Recognition of a Selenomonas VRR-NUC domain by a helical minibinder

The target was a VRR-NUC domain-containing protein from Selenomonas: MTEKQVERKFVKAVKEAGGLAMKFVSPGRIGVPDRIVLMPDGRIAFAEIKRPGGKLRRAQEAAHREIRTMGFPVCVIRSDTDIRTFCEFFFDA

The starting design was a minibinder of 90 residues: MSEKEKKKIDKKELEKLKKEVKKDFKKVYKKIAKKQKDEEGEEMRKILRKSGKGVVKKIDKAKKADAKEQKKFVKTMKGLLKILKMILKQ

Co-folded model of the target and the binder:
Amino acid sequence: MTEKQVERKFVKAVKEAGGLAMKFVSPGRIGVPDRIVLMPDGRIAFAEIKRPGGKLRRAQEAAHREIRTMGFPVCVIRSDTDIRTFCEFFFDA
Amino acid sequence: MSEKEKKKIDKKELEKLKKEVKKDFKKVYKKIAKKQKDEEGEEMRKILRKSGKGVVKKIDKAKKADAKEQKKFVKTMKGLLKILKMILKQ
Repeated sequence: MTEKQVERKFVKAVKEAGGLAMKFVSPGRIGVPDRIVLMPDGRIAFAEIKRPGGKLRRAQEAAHREIRTMGFPVCVIRSDTDIRTFCEFFFDA
Repeated sequence: MSEKEKKKIDKKELEKLKKEVKKDFKKVYKKIAKKQKDEEGEEMRKILRKSGKGVVKKIDKAKKADAKEQKKFVKTMKGLLKILKMILKQ
């Protein structure tokens, strides 16, 4: 499964759960998560999309920590299991 | 500074942030409305509207929270405004 396939599945699953996974881009900034997830209850999370077996680079780890310090969860999504766990945590609670 | 005074300051800040958050969510809504007029764009706008209303509800609820929780939530809302402005620049 490619990173694009993981991303497409994730975006679809979030939409089906009632949320919106918008592309999050910062051209001059390295390591920002790929997607911002908006939820109907006003919670906001971020998702880093990786292919199965993909690893975080050091710049991604730093960017994720900064966002978590602001108070937003950052999740790494590599698989169908990660997608299901994400949606159960943020939409079934 | 007393805890009561800190809470009053954070409540005022939450009101200011509420107005700015509502404004920025409306701008994101309009941006999607201009760029994507199809059925997919309509569904995105519906979810965005619900999300924005949810954030406003959380801000209103935070006004009644304790001082520690209010301070933490004010920081989070300031972060949200930065994020919304980044989305608007895309």

The site combined hydrophobic strand residues of the target, including Leu20, Ile36, Leu38, Ile44 and Phe46, with neighbouring loops and a helix end. Along the binder's second helix, Met44 and Ile47 covered target Leu20, Ser51 hydrogen-bonded to the backbone of target Met39, and Lys50, Val55 and Lys58 followed the target from Pro40 to Arg43. The binder's third helix and terminal Gln90 stretched from target Met70 and Phe72 across to Phe24 and Val25. All structures and outcomes here were computed, and none was measured.

Each mutant was made from the best design so far, the current lead, and ranked against it for predicted binding. Substitutions always refer to the binder.

The first mutant, M86E, ranked about level with the starting design and was not kept. Like methionine, glutamate at this third-helix position lay against target Phe24, and it added a hydrogen bond to target Ser26. The cost of partly desolvating a carboxylate may have cancelled that gain.

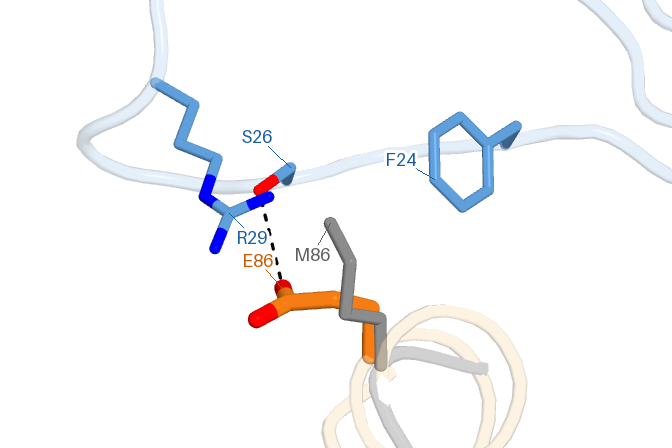
M86E is shown with the old side chain in gray, the new one in orange, and target Phe24, Ser26 and Arg29 in blue. Here and below, any dashes link polar atoms that lie close in one sampled model; a bond that most other predictions lack is treated as absent in the text.

Combining I47A, V55N and M86R gave a mutant that ranked far lower and could not be placed reliably on the target. Binder Ile47 had covered target Gly19 and Leu20, while Val55 had rested on target Gly42 and Met86 on target Phe24. Shrinking one nonpolar side chain and making the others polar plausibly removed too much hydrophobic surface.

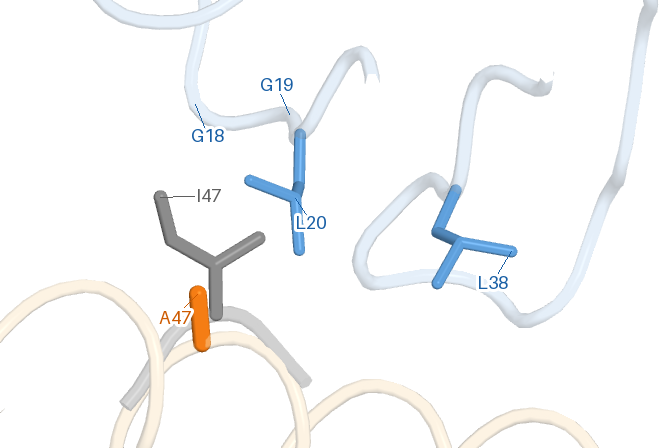
I47A is overlaid on the earlier pose beside target Gly18, Gly19, Leu20 and Leu38.

The mutant carrying I47L, S51V and K58N also ranked far lower. With no dependable pose, its new contacts were unknown. The substitutions reshaped the side chain facing target Leu20, removed the hydroxyl beside target Met39 and shortened the reach toward target Arg43, all along the second helix.

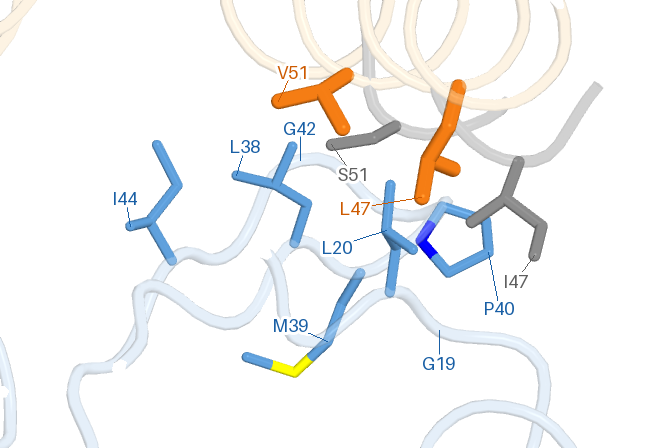
I47L and S51V appear with target Gly19, Leu20, Leu38, Met39, Pro40, Gly42 and Ile44.

On its own, S51V ranked lower. Valine packed against target Leu38 and Met39 but could not make serine's hydrogen bond to the Met39 backbone. Elsewhere, despite some added packing, binder Thr76 lost its bond to target Met70 and binder Lys58 left target Arg43. Extra nonpolar contact apparently did not repay those losses.

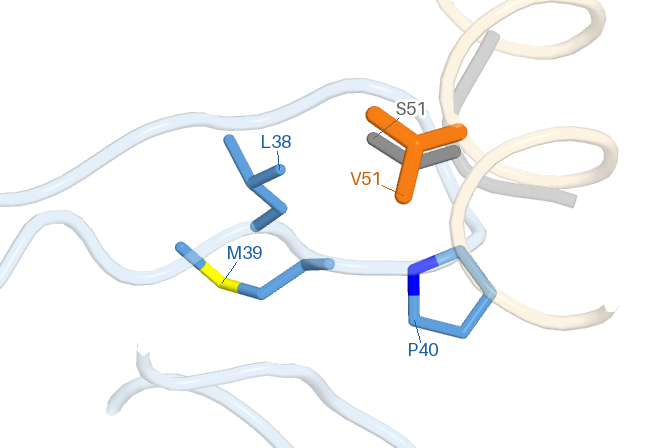
S51V is shown beside target Leu38, Met39 and Pro40.

I87L ranked higher and became the current lead. Isoleucine, near the end of the third helix, had touched target Ile36; leucine kept that contact and also reached target Phe24, while binder Ile32 met target Met22. Since the two side chains are isomers, the advantage probably lay in shape, with a branch farther from the backbone fitting this patch better.

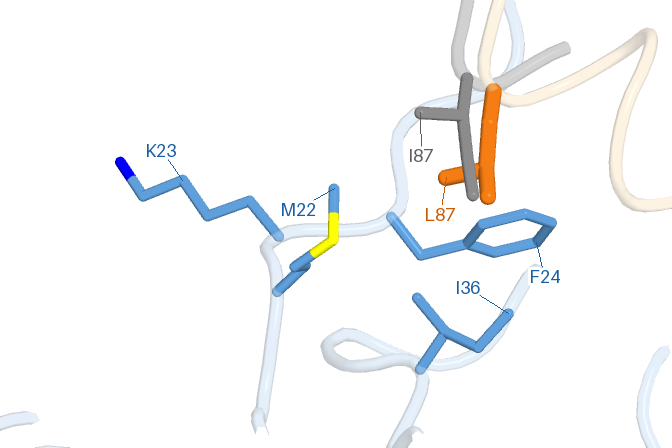
I87L is shown among target Met22, Lys23, Phe24 and Ile36.

Adding I47L, K50N and M86H produced a far lower rank and no trustworthy pose. In the current lead, these positions had met target Gly19 and Leu20, Pro40, and Phe24 and Arg29, respectively. Asparagine and histidine may have been poor replacements for long, flexible chains. I47L had now featured in two large setbacks, but never alone, so its share was uncertain.

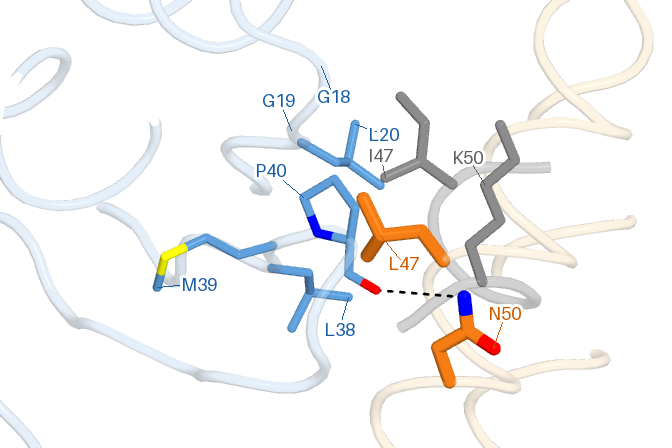
I47L and K50N appear with target Gly18, Gly19, Leu20, Leu38, Met39 and Pro40.

The single substitution M44K ranked far higher and was carried forward. Lysine lay against target Leu20 from the second helix, just as methionine had, so the contacts did not explain the size of the gain. One possibility is that its methylene groups preserved the packing while its charged tip suited the surrounding solvent.

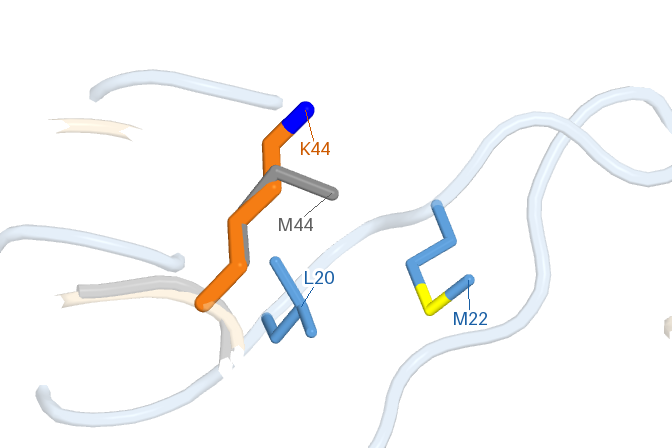
M44K is shown next to target Leu20 and Met22.

Together, K44Y, L48S and K58H ranked far lower, leaving the binder's placement unresolved. Rings replaced the flexible lysines that had met target Leu20, Gly42 and Arg43. Binder Leu48 had only grazed target Leu38, but it may have supported the binder's own fold in a way that serine could not.

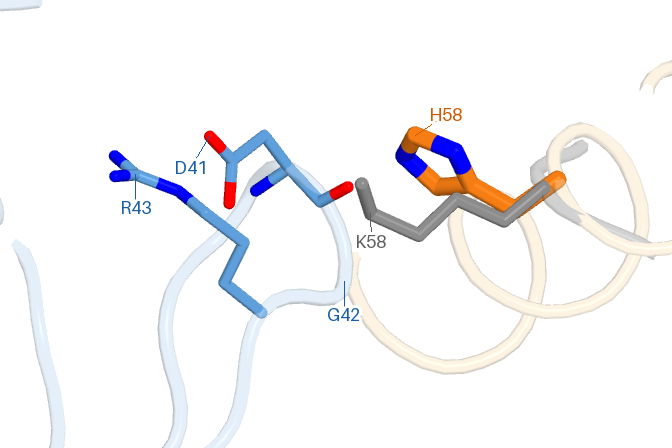
K58H is superimposed on the earlier pose near target Asp41, Gly42 and Arg43.

M86I left the rank essentially unchanged and was set aside. Isoleucine retained the contact with target Phe24 and exchanged target Arg29 for Ser26. As with glutamate, the result suggested a tolerant position where different side chains could lean on the aromatic ring.

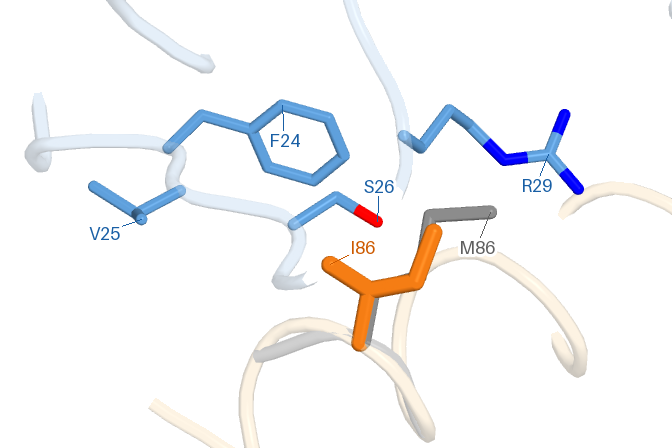
M86I is shown with target Phe24, Val25, Ser26 and Arg29.

A mutant joining S51T, K58R and M86I ranked higher, and all three passed into the current lead. Binder Thr51 kept the hydrogen bond to the target's Met39 backbone while adding packing against target Leu38, Met39 and Gly42. Binder Arg58 still lay along target Gly42 and Arg43, despite the nearby like charge, and binder Lys75 gained a bond to the backbone of target Thr69. Threonine offers valine's branching with serine's hydroxyl, which made it an attractive explanation. M86I alone had been neutral, but the effects of S51T and K58R were not separated.

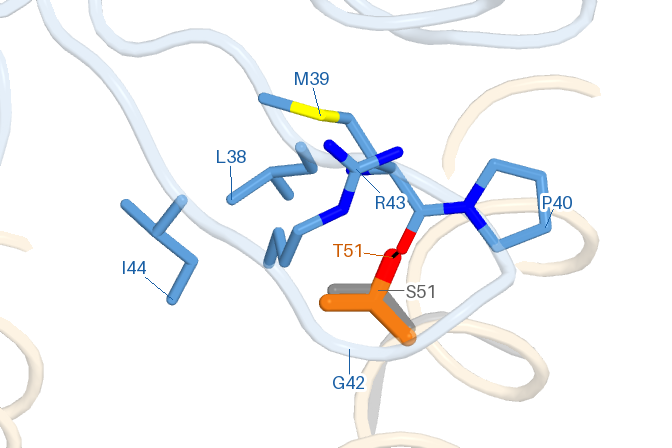
S51T is shown against target Leu38, Met39, Pro40, Gly42, Arg43 and Ile44.

With G52A, the rank was about the same, and the current lead stood. Neither residue made lasting contact with the target. Alanine generally favors a helix more than glycine does, but no benefit was evident here.

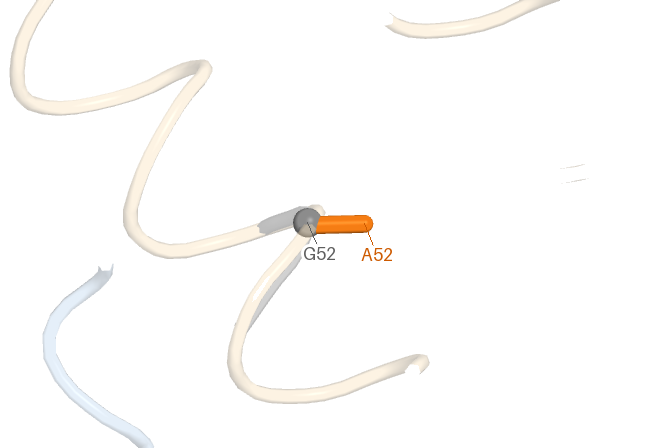
G52A is shown with no target residue close enough to draw.

The combination of I47V, K50L and I83V ranked on a par with the current lead and was not adopted. Binder Val47 still covered target Gly19 and Leu20, and Leu50 took over the contact with target Pro40, suggesting that lysine's charge was dispensable there. Binder Val83 held target Phe46 but no longer reached Phe72. Keeping aliphatic surface seemed sufficient, although small gains and losses could have cancelled.

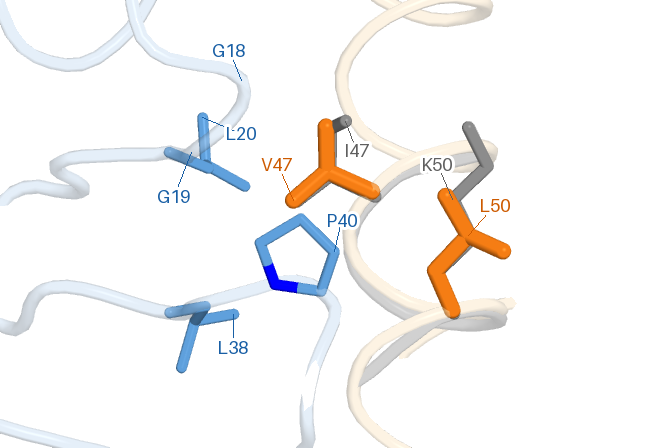
I47V and K50L appear beside target Gly18, Gly19, Leu20, Leu38 and Pro40.

K82M made no appreciable difference to the rank and was not retained. Lysine on the third helix had only brushed target Met70, whereas methionine settled against it. This contact was perhaps too peripheral to matter.

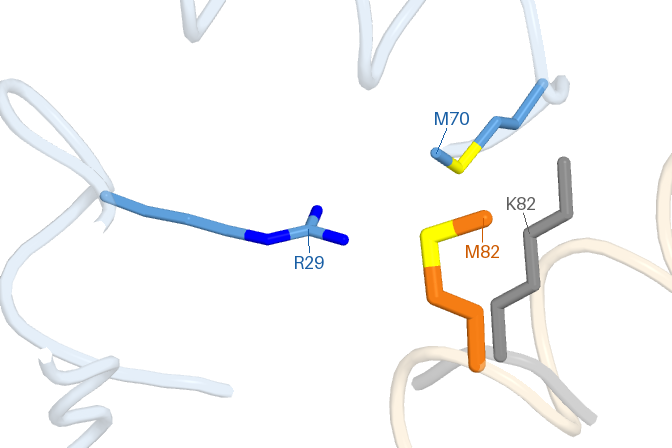
K82M is shown near target Arg29 and Met70.

The mutant with I47F, R58Q and Q90I ranked far lower and had no reliable pose. Phenylalanine may have been too bulky against target Gly19 and Leu20, and glutamine offered less reach along target Arg43. Isoleucine lacked the amide of binder Gln90, which had hydrogen-bonded to the backbone of target Lys23 and Val25. Any of these could have contributed.

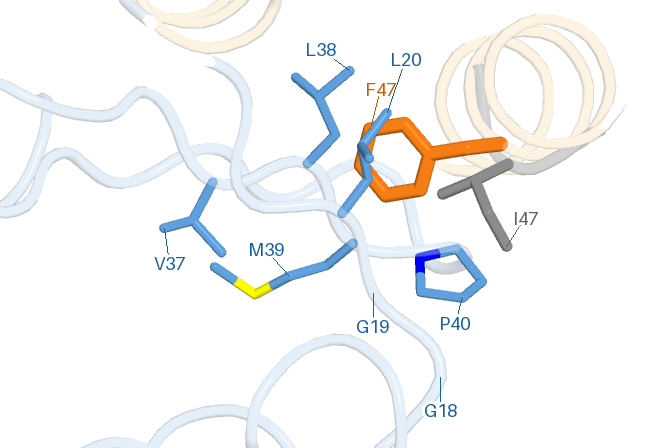
I47F is laid onto the earlier pose among target Gly18 to Leu20 and Val37 to Pro40.

G54S, K75I and Q90D together also ranked far lower. Binder Ser54 gained a hydrogen bond to the backbone of target Pro40 and contact with Asp41, where glycine had scarcely touched. However, binder Ile75 lost the bond to target Thr69, and Asp90, though still against target Val25, lost the bonds to that residue and Lys23. A charged aspartate side chain cannot donate to a carbonyl as glutamine can, and the lost backbone bonds plausibly outweighed the new one.

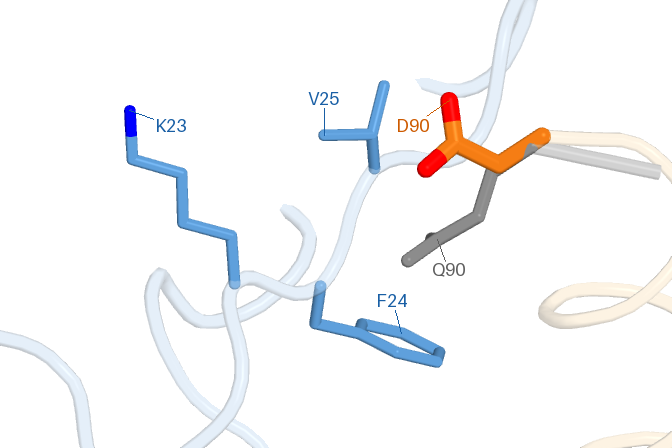
Q90D is shown beside target Lys23, Phe24 and Val25.

A far lower rank followed from V55Q, G79M and I83Y. Each larger residue found a partner: binder Gln55 bonded to the backbone of target Gly42, Met79 met target Met70, and Tyr83 reached target Phe24 as well as Phe46 and Phe72. Yet binder Arg58 parted from target Arg43, and binder Lys75 lost its bond to target Thr69. The added bulk may have wedged the helices out of register with the site.

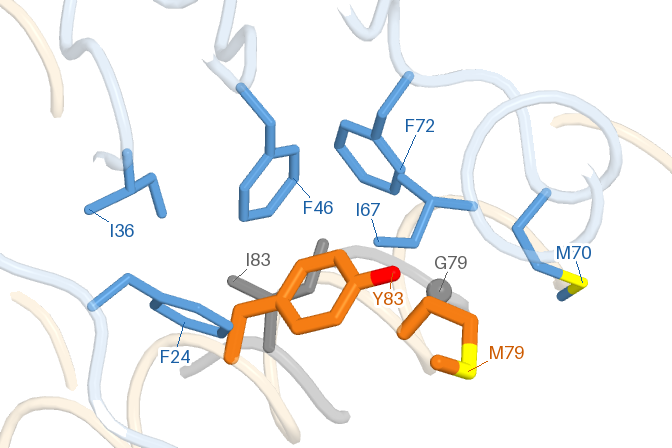
I83Y and G79M appear with target Phe24, Ile36, Phe46, Ile67, Met70 and Phe72.

R58V alone ranked lower. Valine removed the like-charge pairing with target Arg43, but also gave up the packing against it and Gly42, while binder Thr51 shifted some packing from target Met39 to Ile44. Reach therefore seemed to matter more here than relief of repulsion, consistent with both lysine and arginine having served.

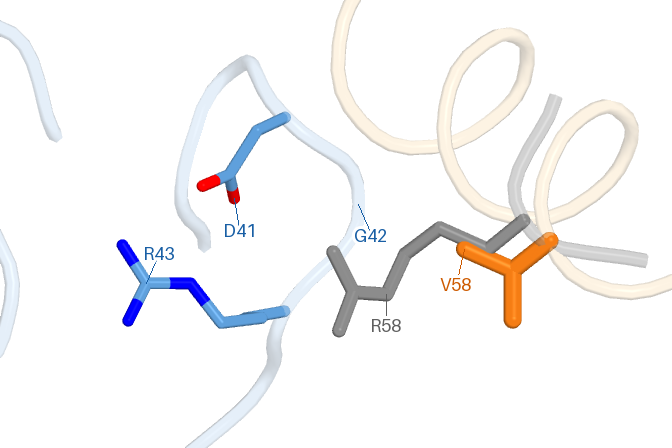
R58V is shown with target Asp41, Gly42 and Arg43.

The charge reversal K53E ranked about even with the current lead, which stayed in place. Neither side chain engaged the target steadily, so this second-helix position probably faced solvent.

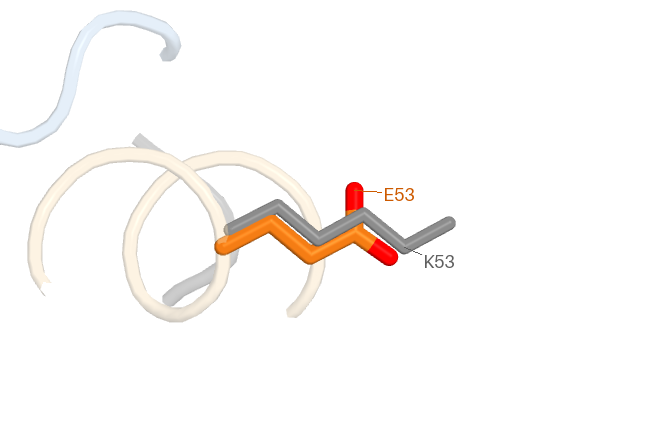
K53E is shown without target residues, none being near enough to draw.

Introducing V55I, R58L and T76N gave a far lower rank and no credible placement. Extra bulk at binder position 55 may have crowded target Gly42, while leucine shortened the reach toward target Arg43. Asparagine lacked the methyl group of binder Thr76, a residue that had touched target Phe72 while bonding to the Met70 backbone. The individual effects could not be distinguished.

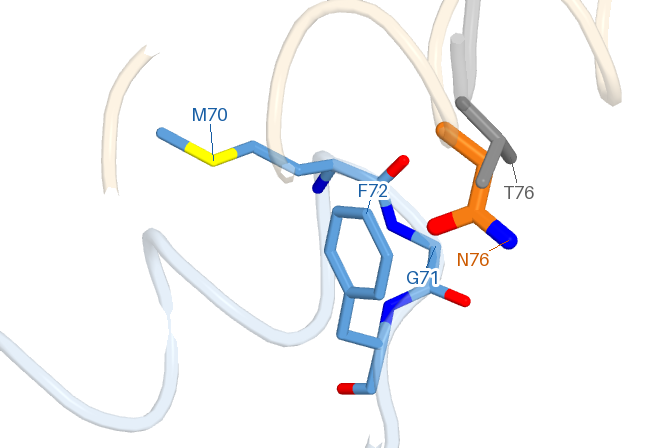
T76N is overlaid on the earlier pose beside target Met70, Gly71 and Phe72.

The best design overall carried M44K, S51T, K58R, M86I and I87L. It ranked far higher than the starting design, and its interface was predicted with confidence.

Its sequence was: MSEKEKKKIDKKELEKLKKEVKKDFKKVYKKIAKKQKDEEGEEKRKILRKTGKGVVKRIDKAKKADAKEQKKFVKTMKGLLKILKILLKQ

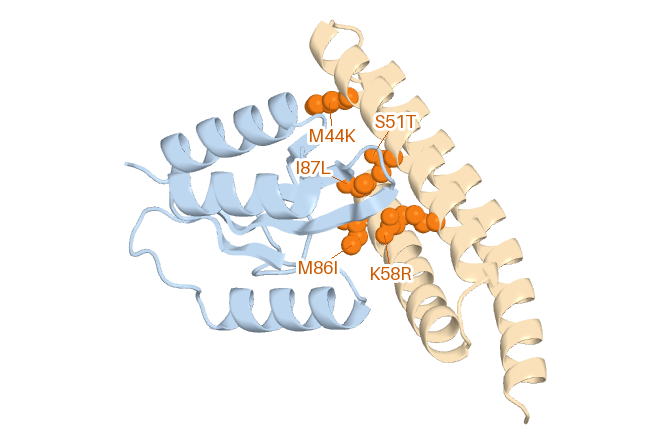
The final complex is shown with the target in pale blue, the binder in pale orange, and side chains that differ from the start as orange spheres.

For this target, the predictions favored moderately sized aliphatic side chains over the hydrophobic strands and adjoining loops: binder Ile47 on target Leu20, Val55 on target Gly42, Leu80 on target Ile44, Ile83 on target Phe46 and Phe72, and Leu87 on target Phe24 and Ile36. Around that packing, they favored hydrogen bonds to the target's backbone, made by binder Thr51, Lys75, Thr76 and Gln90, with a small hydroxyl-bearing residue suiting position 51. Long, flexible, basic side chains did well at binder positions 44 and 58, and lysine at 44 gave the largest predicted gain of any step.

Binder positions 52, 53, 82 and 86 tolerated the single substitutions tried but offered little. The predictions disfavored valine in place of the hydroxyl-bearing residue at 51 or the long side chain at 58. On the less direct evidence of combined substitutions, they also argued against stripping hydrophobic surface from the second helix, crowding the interface with bulky residues, and giving up established backbone hydrogen bonds for new contacts elsewhere.